# Mutating a minibinder against GbsR

The target was the DNA-binding transcriptional regulator GbsR (MarR family) from Taibaiella.

Target sequence: MEQFRAKIEEHGNHYEKQGFSPVASRIMIYLILHPEGEATFEDIVSYFGVSKSAVSNALKLLSAMKIVTEMTKSGGRKRYFSSNFKEVFSTEWAVKGYRETREILEDIRKIRKQKDKVTEELGVIIEFIRLLEIEYPKIYEKARKNKQKK

Starting binder sequence: MSIREEIAAEISELLSKLDSPESKFLFFFMFISGRLQTEEDFRELARAAKEKGYPDELIALLEAIIRYRFS

Folding the sequences together gives this model.
């Protein structure tokens, strides 16, 4: 992991400027780059040299976002953490999220009785999300097929 | 207004009060990505966000989403 310190800081600084937590951003990149695909709580604390509470809070948030998975291995009491990268592009879950977002926006549009520019812009956003519900699975499947041709 | 429309009005108001980039990103990423599937998933996120020190407006927004989807 020492060979990746410069890359972790470079990408962590980038996300930090966009409003991400500095510690959470760096831990996410660290786990993605980790050769074993996982690390202990103690390894993360030692690697970054920050407080245990800062690492714990960052890992709780990343786990609640479902981008990090926590586990305990048999015979031990150490907590292990890994990136949940294989679920990043779940088509089923993405389409469900788009549908639920569209439903809320439609209700918001209904309560806006005014025919103003904001209401019309909501209509465009709602239609865009509706198209994503239909097209996202097709786009993802094309990408998978193109990768398999190589 | 229906109960869902009343909750949607609450959501709309809370969205207008979000002003930090971190809160906006967390909300839109989690909501739009579909990664949160169950009521407990949303409650776990709200709890973790509160412990992390996110604004009360974001916590209220997550709780309103729970009522909208699971009530």
């Amino acid at each position: 992991m020492e060979q990746f310190r410069a890359k972790i800081e470079e990408h962590g600084n980038h996300y930090e400027k966009q409003g991400f937590s500095p510690v959470a951003s760096r831990i996410m990149i660290y786990l993605i780059l980790h050769p074993e695909g996982e690390a202990t709580f103690e390894d993360i604390v030692s690697y970054f040299g920050v407080s245990k509470s800062a690492v714990s809070n960052a890992l709780k948030l990343l786990s609640a976002m479902k981008i990090v998975t926590e586990m305990t291995k048999s015979g031990g009491r150490k907590r292990y953490f890994s990136s949940n990268f294989k679920e990043v592009f779940s088509t089923e879950w993405a389409v469900k999220g788009y549908r639920e977002t569209r439903e809320i926006l439609e209700d918001i549009r209904k309560i806006r009785k005014q025919k103003d520019k904001v209401t019309e812009e909501l209509g465009v956003i709602i239609e865009f999300i509706r198209l994503l519900e239909i097209e996202y699975p097709k786009i993802y499947e094309k990408a998978r097929k193109n990768k398999q041709k190589k | 207004m229906s109960i869902r429309e009343e909750i949607a009005a609450e959501i709309s108001e809370l969205l207008s009060k979000l002003d930090s980039p971190e809160s906006k990103f967390l909300f839109f990423f989690m909501f739009i990505s579909g990664r949160l599937q169950t009521e407990e998933d949303f409650r776990e996120l709200a709890r973790a966000a509160k412990e992390k020190g996110y604004p009360d407006e974001l916590i209220a927004l997550l709780e309103a989403i729970i009522r909208y989807r699971f009530s």

Nothing was measured at the bench: all structures and effects on binding described here were computed predictions.

## 1. L45V

L45V, in binder helix 3, was predicted to impair binding relative to the starting design, which served as the first template. Leucine had rested against target A64, and with valine the binder could not be placed reliably. Valine is shorter and less comfortable in a helix, and either property may have mattered. The template was kept.

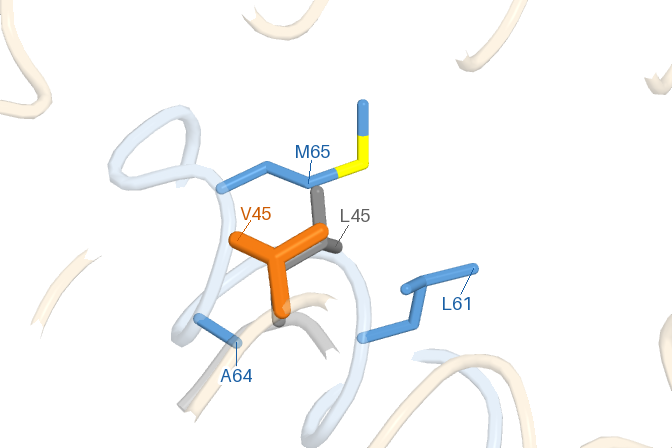
Binder mutation L45V near target L61, A64 and M65, with the old side chain in gray, the new one in orange and target residues in blue. These views use one predicted model apiece and draw its polar contacts as dashes; the discussion ignores those that don't recur across predictions.

## 2. A8M and L26V

Together, A8M in helix 1 and L26V in helix 2 were predicted to destabilize the complex. Binder A8 had touched target D107, while binder L26 had lain against target L61 and M65. The candidate had no dependable pose, so crowding at position 8 and lost hydrophobic contact at position 26 remained only possibilities. Neither mutation was retained.

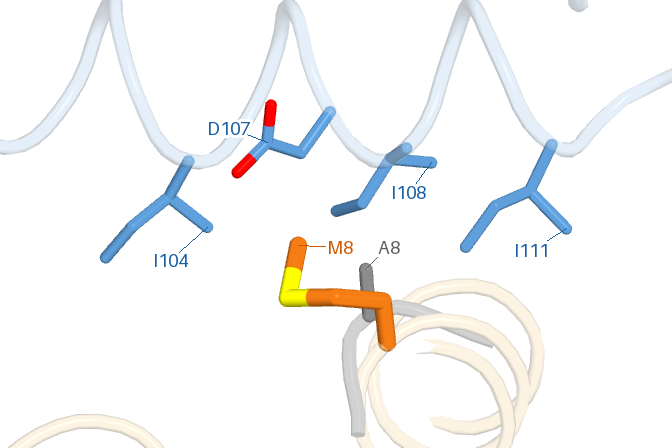
Binder mutation A8M beside target I104, D107, I108 and I111.

## 3. D41N and Y68I

Pairing D41N in helix 3 with Y68I in helix 4 was predicted to be damaging. Binder D41 had formed a salt bridge with target K66. Binder Y68 had leaned on target I104 and D107, hydrogen-bonding to D107 and the backbone of E103. Asparagine lacks the charge and isoleucine the hydroxyl, so either loss could have contributed, but the new arrangement was too uncertain to tell. The template stood.

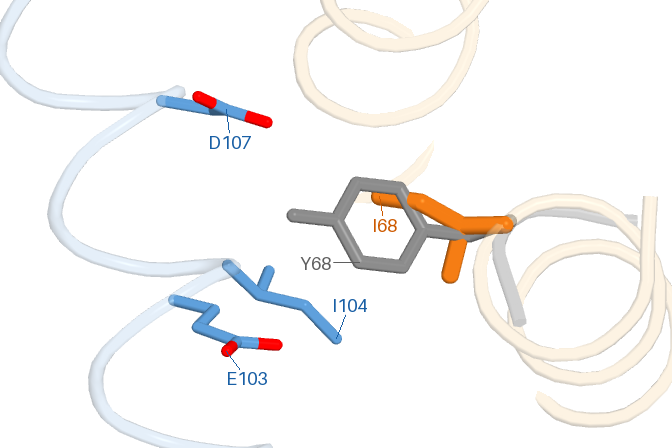
Binder mutation Y68I, overlaid on the template's pose, with target E103, I104 and D107.

## 4. L26A and L45F

The candidate carrying L26A and L45F was predicted to impair binding and was dropped. These binder leucines had covered a nonpolar patch formed by target L61, A64 and M65. Shrinking one while enlarging the other may have spoiled the fit, although no trustworthy pose emerged to show how.

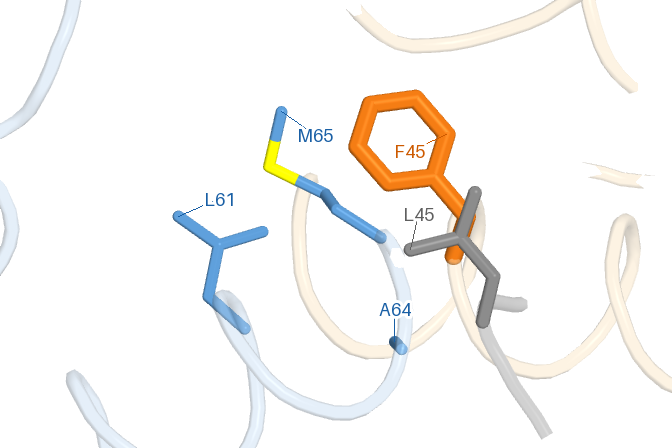
Binder mutation L45F with target L61, A64 and M65.

## 5. S12Y and D41W

S12Y in helix 1, combined with D41W, was predicted to destabilize the complex. Binder S12 had sat against target I108, and binder D41 had paired with target K66. The aromatic replacements left the binder's placement unresolved. As in candidate 3, the charge at position 41 was gone, but added bulk was an equally plausible cause. Both were discarded.

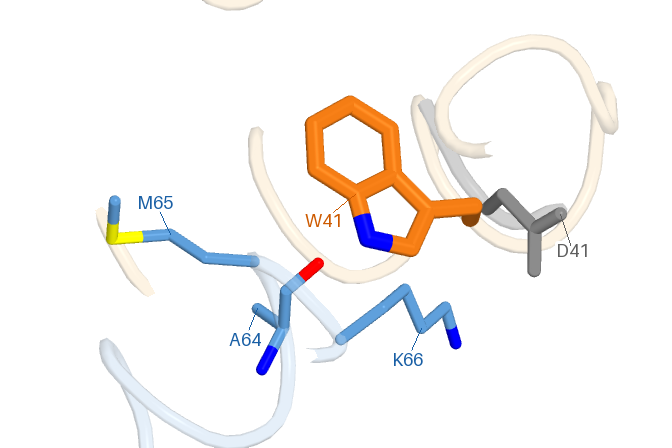
Binder mutation D41W, superimposed on the template's pose, near target A64, M65 and K66.

## 6. P21H and Q37I

Introducing P21H in helix 2 and Q37I in the following loop was predicted to be damaging. Binder P21 had only grazed target Q18 and G19, whereas binder Q37 had rested on target W93. With no reliable structure for the candidate, the contacts could not show which mutation was responsible. The starting design remained the template.

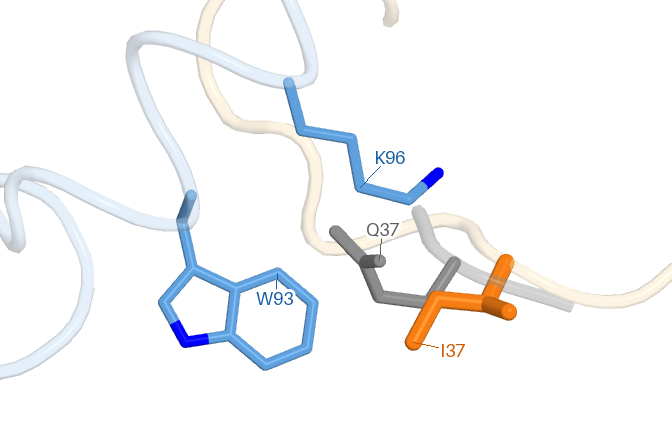
Binder mutation Q37I beside target W93 and K96.

## 7. K52E

K52E, in helix 3, was predicted to improve binding greatly. Lysine had hydrogen-bonded to target S21. Glutamate kept that bond, settled against target N57 and L61, and added a hydrogen bond to the backbone of target A58. A carboxylate accepts hydrogen bonds where lysine donates them, which probably suited this site better.

The effects spread across the interface. Binder L36 and Y54 gained backbone-mediated hydrogen bonds with target K96 and S21, respectively. Binder E22 lost its hold on target G19 and S21, and binder F25 left target F20. This suggested that the binder had reseated itself, so the gain need not have been purely local. The candidate became the template.

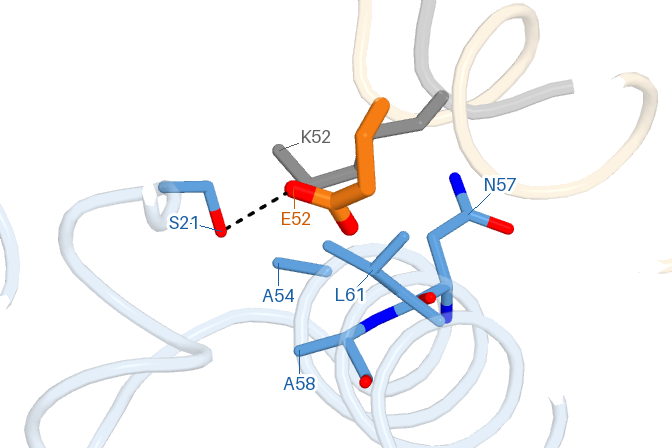
Binder mutation K52E among target S21, A54, N57, A58 and L61.

## 8. L45K

On the new template, L45K was predicted to be severely damaging and was rejected. Leucine had still been touching target A64, but lysine gave no credible pose. Placing a charge beside a nonpolar patch was probably costly. Taken with the valine and, less directly, the phenylalanine candidates, this suggested that both the shape and the hydrophobicity of binder L45 mattered.

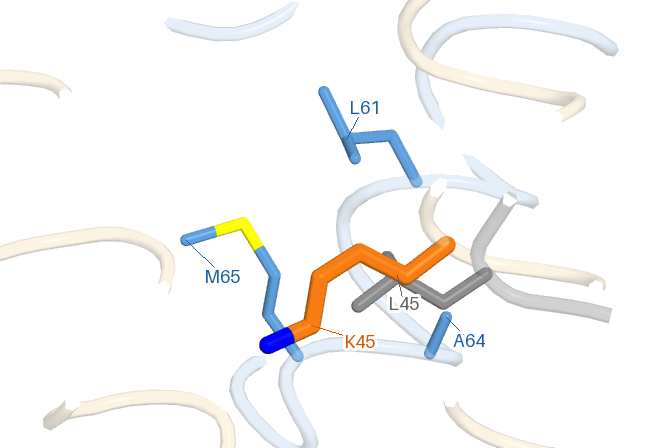
Binder mutation L45K near target L61, A64 and M65.

## 9. P21H and F29V

P21H, now accompanied by F29V in the same helix, was predicted to stabilize the complex substantially. Where proline had brushed target G19, histidine packed against it and hydrogen-bonded to the backbone of target E16, something a proline side chain cannot do. Binder F29 had already lost its original contacts with target M65 and I67, and valine likewise found no lasting partner.

Elsewhere, binder F31 reached target F89, binder R35 formed a salt bridge with target E87, and binder E52 closed on target A58. Binder L36 lost its bond to target K96, and binder Y54 left target L61. Histidine offered the more visible explanation, but this comparison could not divide the credit. Its different fate in candidate 6 could have reflected either the accompanying mutation or the template. Both mutations were carried forward.

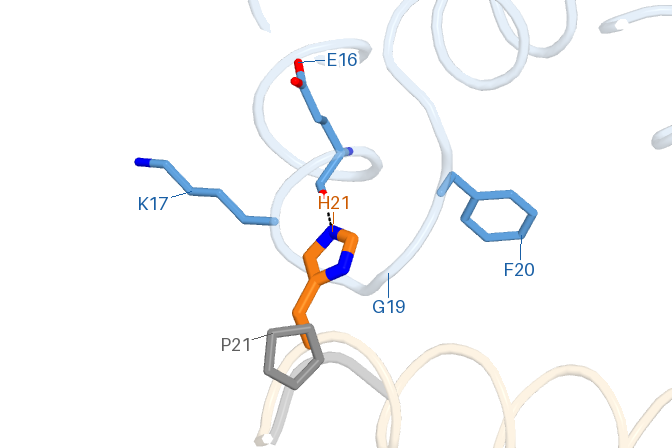
Binder mutation P21H with target E16, K17, G19 and F20.

## 10. M30L

M30L, in helix 2, was predicted to be tolerated, leaving binding essentially unchanged. Methionine had lain against target T101, while leucine only skimmed target G97 and T101. Close packing there apparently contributed little. With nothing gained, the template kept M30.

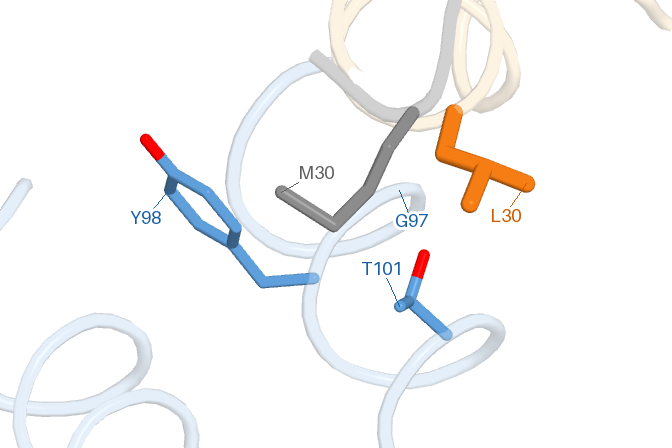
Binder mutation M30L beside target G97, Y98 and T101.

## 11. L36A

The loop mutation L36A was predicted to impair binding sharply. Leucine had pressed against target K66, whose long hydrocarbon stem offers a packing surface, and alanine made no persistent contact. Binder H21 also lost its bond to target E16, and binder K24 and F25 parted from target Q18 and M65, respectively. L36 may therefore have helped position helix 2, and it stayed in the template.

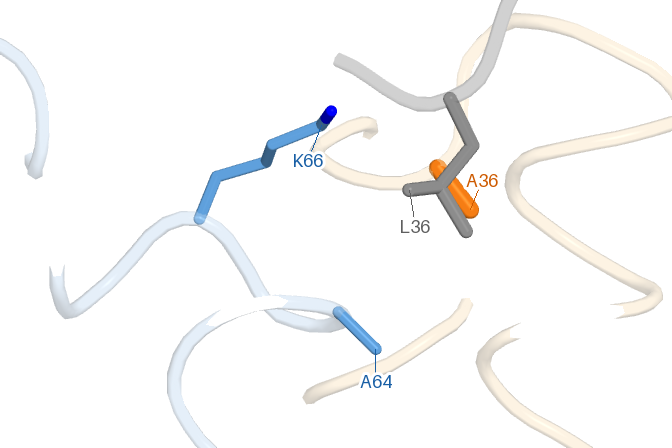
Binder mutation L36A near target A64 and K66.

## 12. G34W and E52A

G34W in helix 2, together with E52A, was predicted to destabilize the complex severely. Glycine had scarcely met the target, whereas tryptophan lay against target W93, A94 and Y98. Alanine at binder position 52 gave up the hydrogen bond to target S21 and the packing against N57 and A58, retaining only a glancing contact with L61.

Binder E51 picked up interactions with target N57 and K60, but binder M1, F31 and I32 lost target I111, F89 and M65, respectively. Removing the glutamate was a likely cause, although the tryptophan might also have wedged the surfaces apart. Neither mutation was kept.

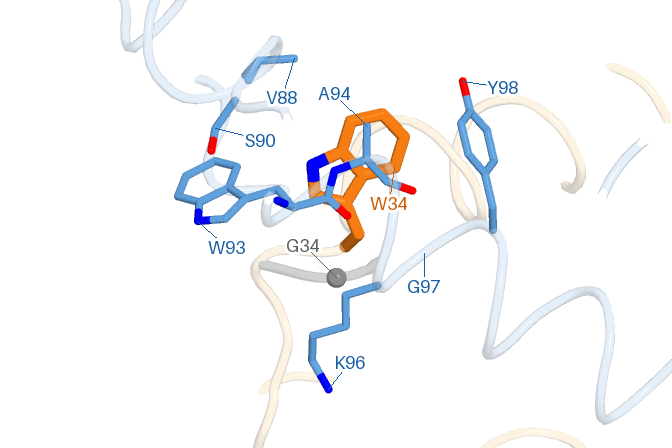
Binder mutation G34W among target residues including W93, A94, G97 and Y98.

## 13. K24L and F31E

The helix 2 pair K24L and F31E was predicted to be highly damaging. Binder position 24 touched target Q18 with either side chain. Binder F31, however, had nestled among target V88, F89 and Y98, and glutamate hardly reached even Y98. Binder F28 also lost target I67. Exchanging an aromatic ring for a charge at this hydrophobic site was the likeliest explanation, though F31E was not tried alone. The template was unchanged.

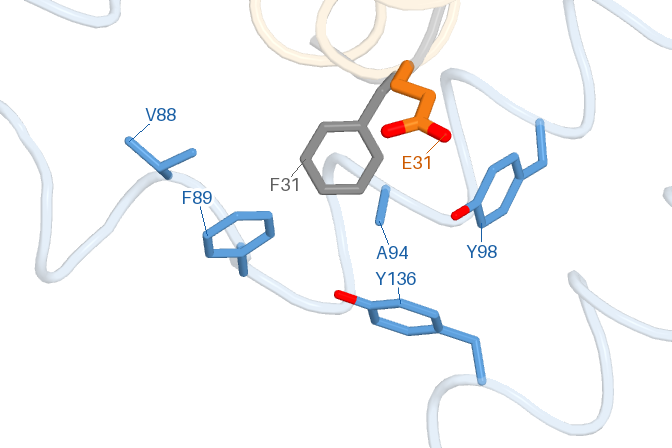
Binder mutation F31E with target V88, F89, A94, Y98 and Y136.

## 14. E51T and E52Y

The adjacent mutations E51T and E52Y were predicted to impair binding. Binder position 51 stayed at the fringe, near target N57. Tyrosine preserved the glutamate's contacts with target S21, N57, A58 and L61, adding packing on S21 and hydrogen bonds to the backbone of target V23 and A24. Meanwhile, binder H21 and Y54 lost their bonds to the backbone of target E16 and G19, respectively. The larger ring may have gained its contacts at the expense of others, or the loss of negative charge may have mattered. The candidate was set aside.

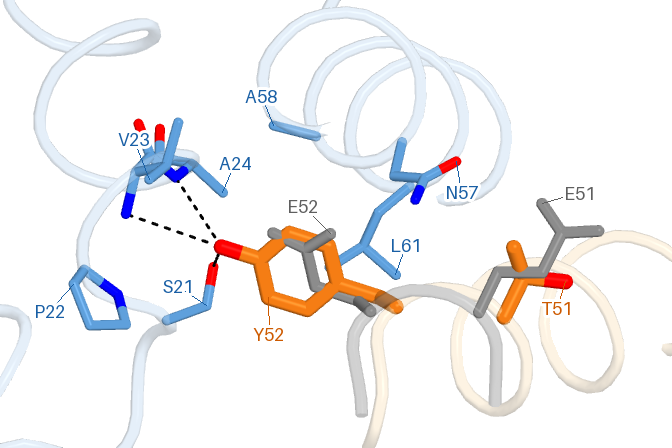
Binder mutations E52Y and E51T near target residues including S21, V23, A24, N57, A58 and L61.

## 15. H21P

The reversion H21P was predicted to destabilize the complex. Proline gave up the hydrogen bond to target E16 and made only faint contact with target K17, Q18 and G19. Binder F25 gained a backbone bond with target Q18 and contact with target F20, while binder F28 lost target I67. Because V29 stayed in place, this comparison isolated a predicted benefit of histidine, plausibly from its hydrogen bond. The template kept H21.

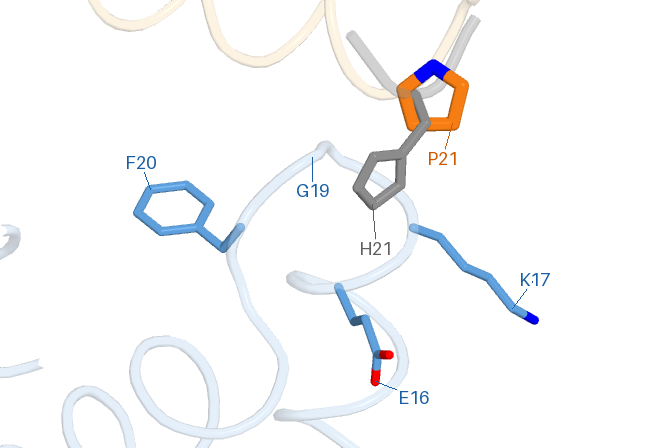
Binder mutation H21P beside target E16, K17, G19 and F20.

## 16. E22S and A48S

E22S in helix 2 and A48S in helix 3 were together predicted to be advantageous. Neither side chain at binder position 22 engaged the target consistently, and serine at position 48 met target K60 and L61 just as alanine had. The contacts did not explain the gain, and neither mutation could be credited alone. Both entered the template.

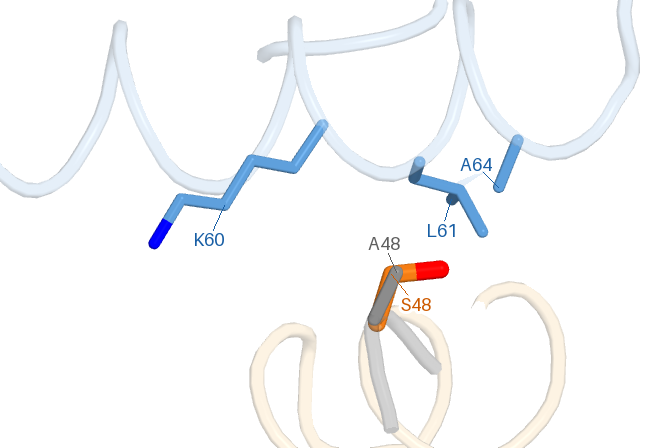
Binder mutation A48S with target K60, L61 and A64.

## The resulting design

Candidate 16 was the best overall. Carrying P21H, E22S, F29V, A48S and K52E, it was predicted to bind far better than the starting design, with a confidently modelled interface.

Final binder sequence: MSIREEIAAEISELLSKLDSHSSKFLFFVMFISGRLQTEEDFRELARSAKEEGYPDELIALLEAIIRYRFS

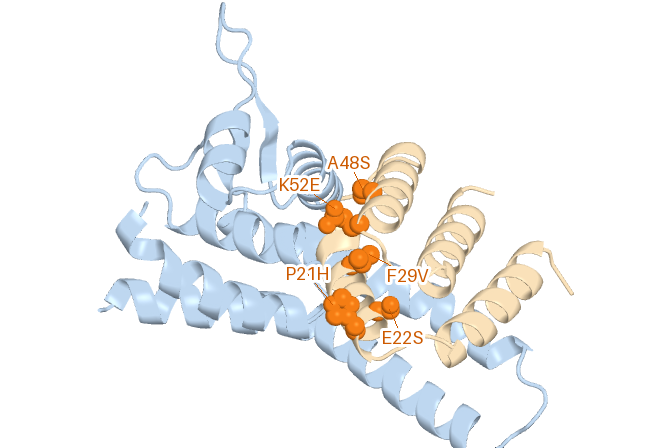
The whole final complex, with the target in pale blue, the binder in pale orange and side chains that differ from the start as orange spheres.

## What GbsR wants from a binder

The predictions favored hydrogen-bonding side chains around the target loop from G19 to S21. The clearest cases were glutamate at binder position 52, reaching target S21 and the A58 backbone, and histidine at position 21, reaching the backbone of target E16 and F20. They also favored leucine at binder positions 36 and 45, near target K66 and A64, and, on less direct evidence, phenylalanine at position 31 against target V88, F89, Y98 and Y136.

Other contacts supported the final model without being tested individually. Binder F25, F28 and I32 covered the hydrophobic surface around target M65, while binder helix 1 and Y68 lined target I104, D107, I108 and I111. Binder R35, D41 and R69 formed salt bridges with target E87, K66 and E100, respectively.

The predictions argued against alanine at binder position 36, valine or lysine at 45, and a return to proline at 21 or lysine at 52. Paired mutations also cautioned against placing a charge at 31 or removing the acids at 41 and 52. Bulky replacements that made new local contacts while others were lost across the interface were not favored.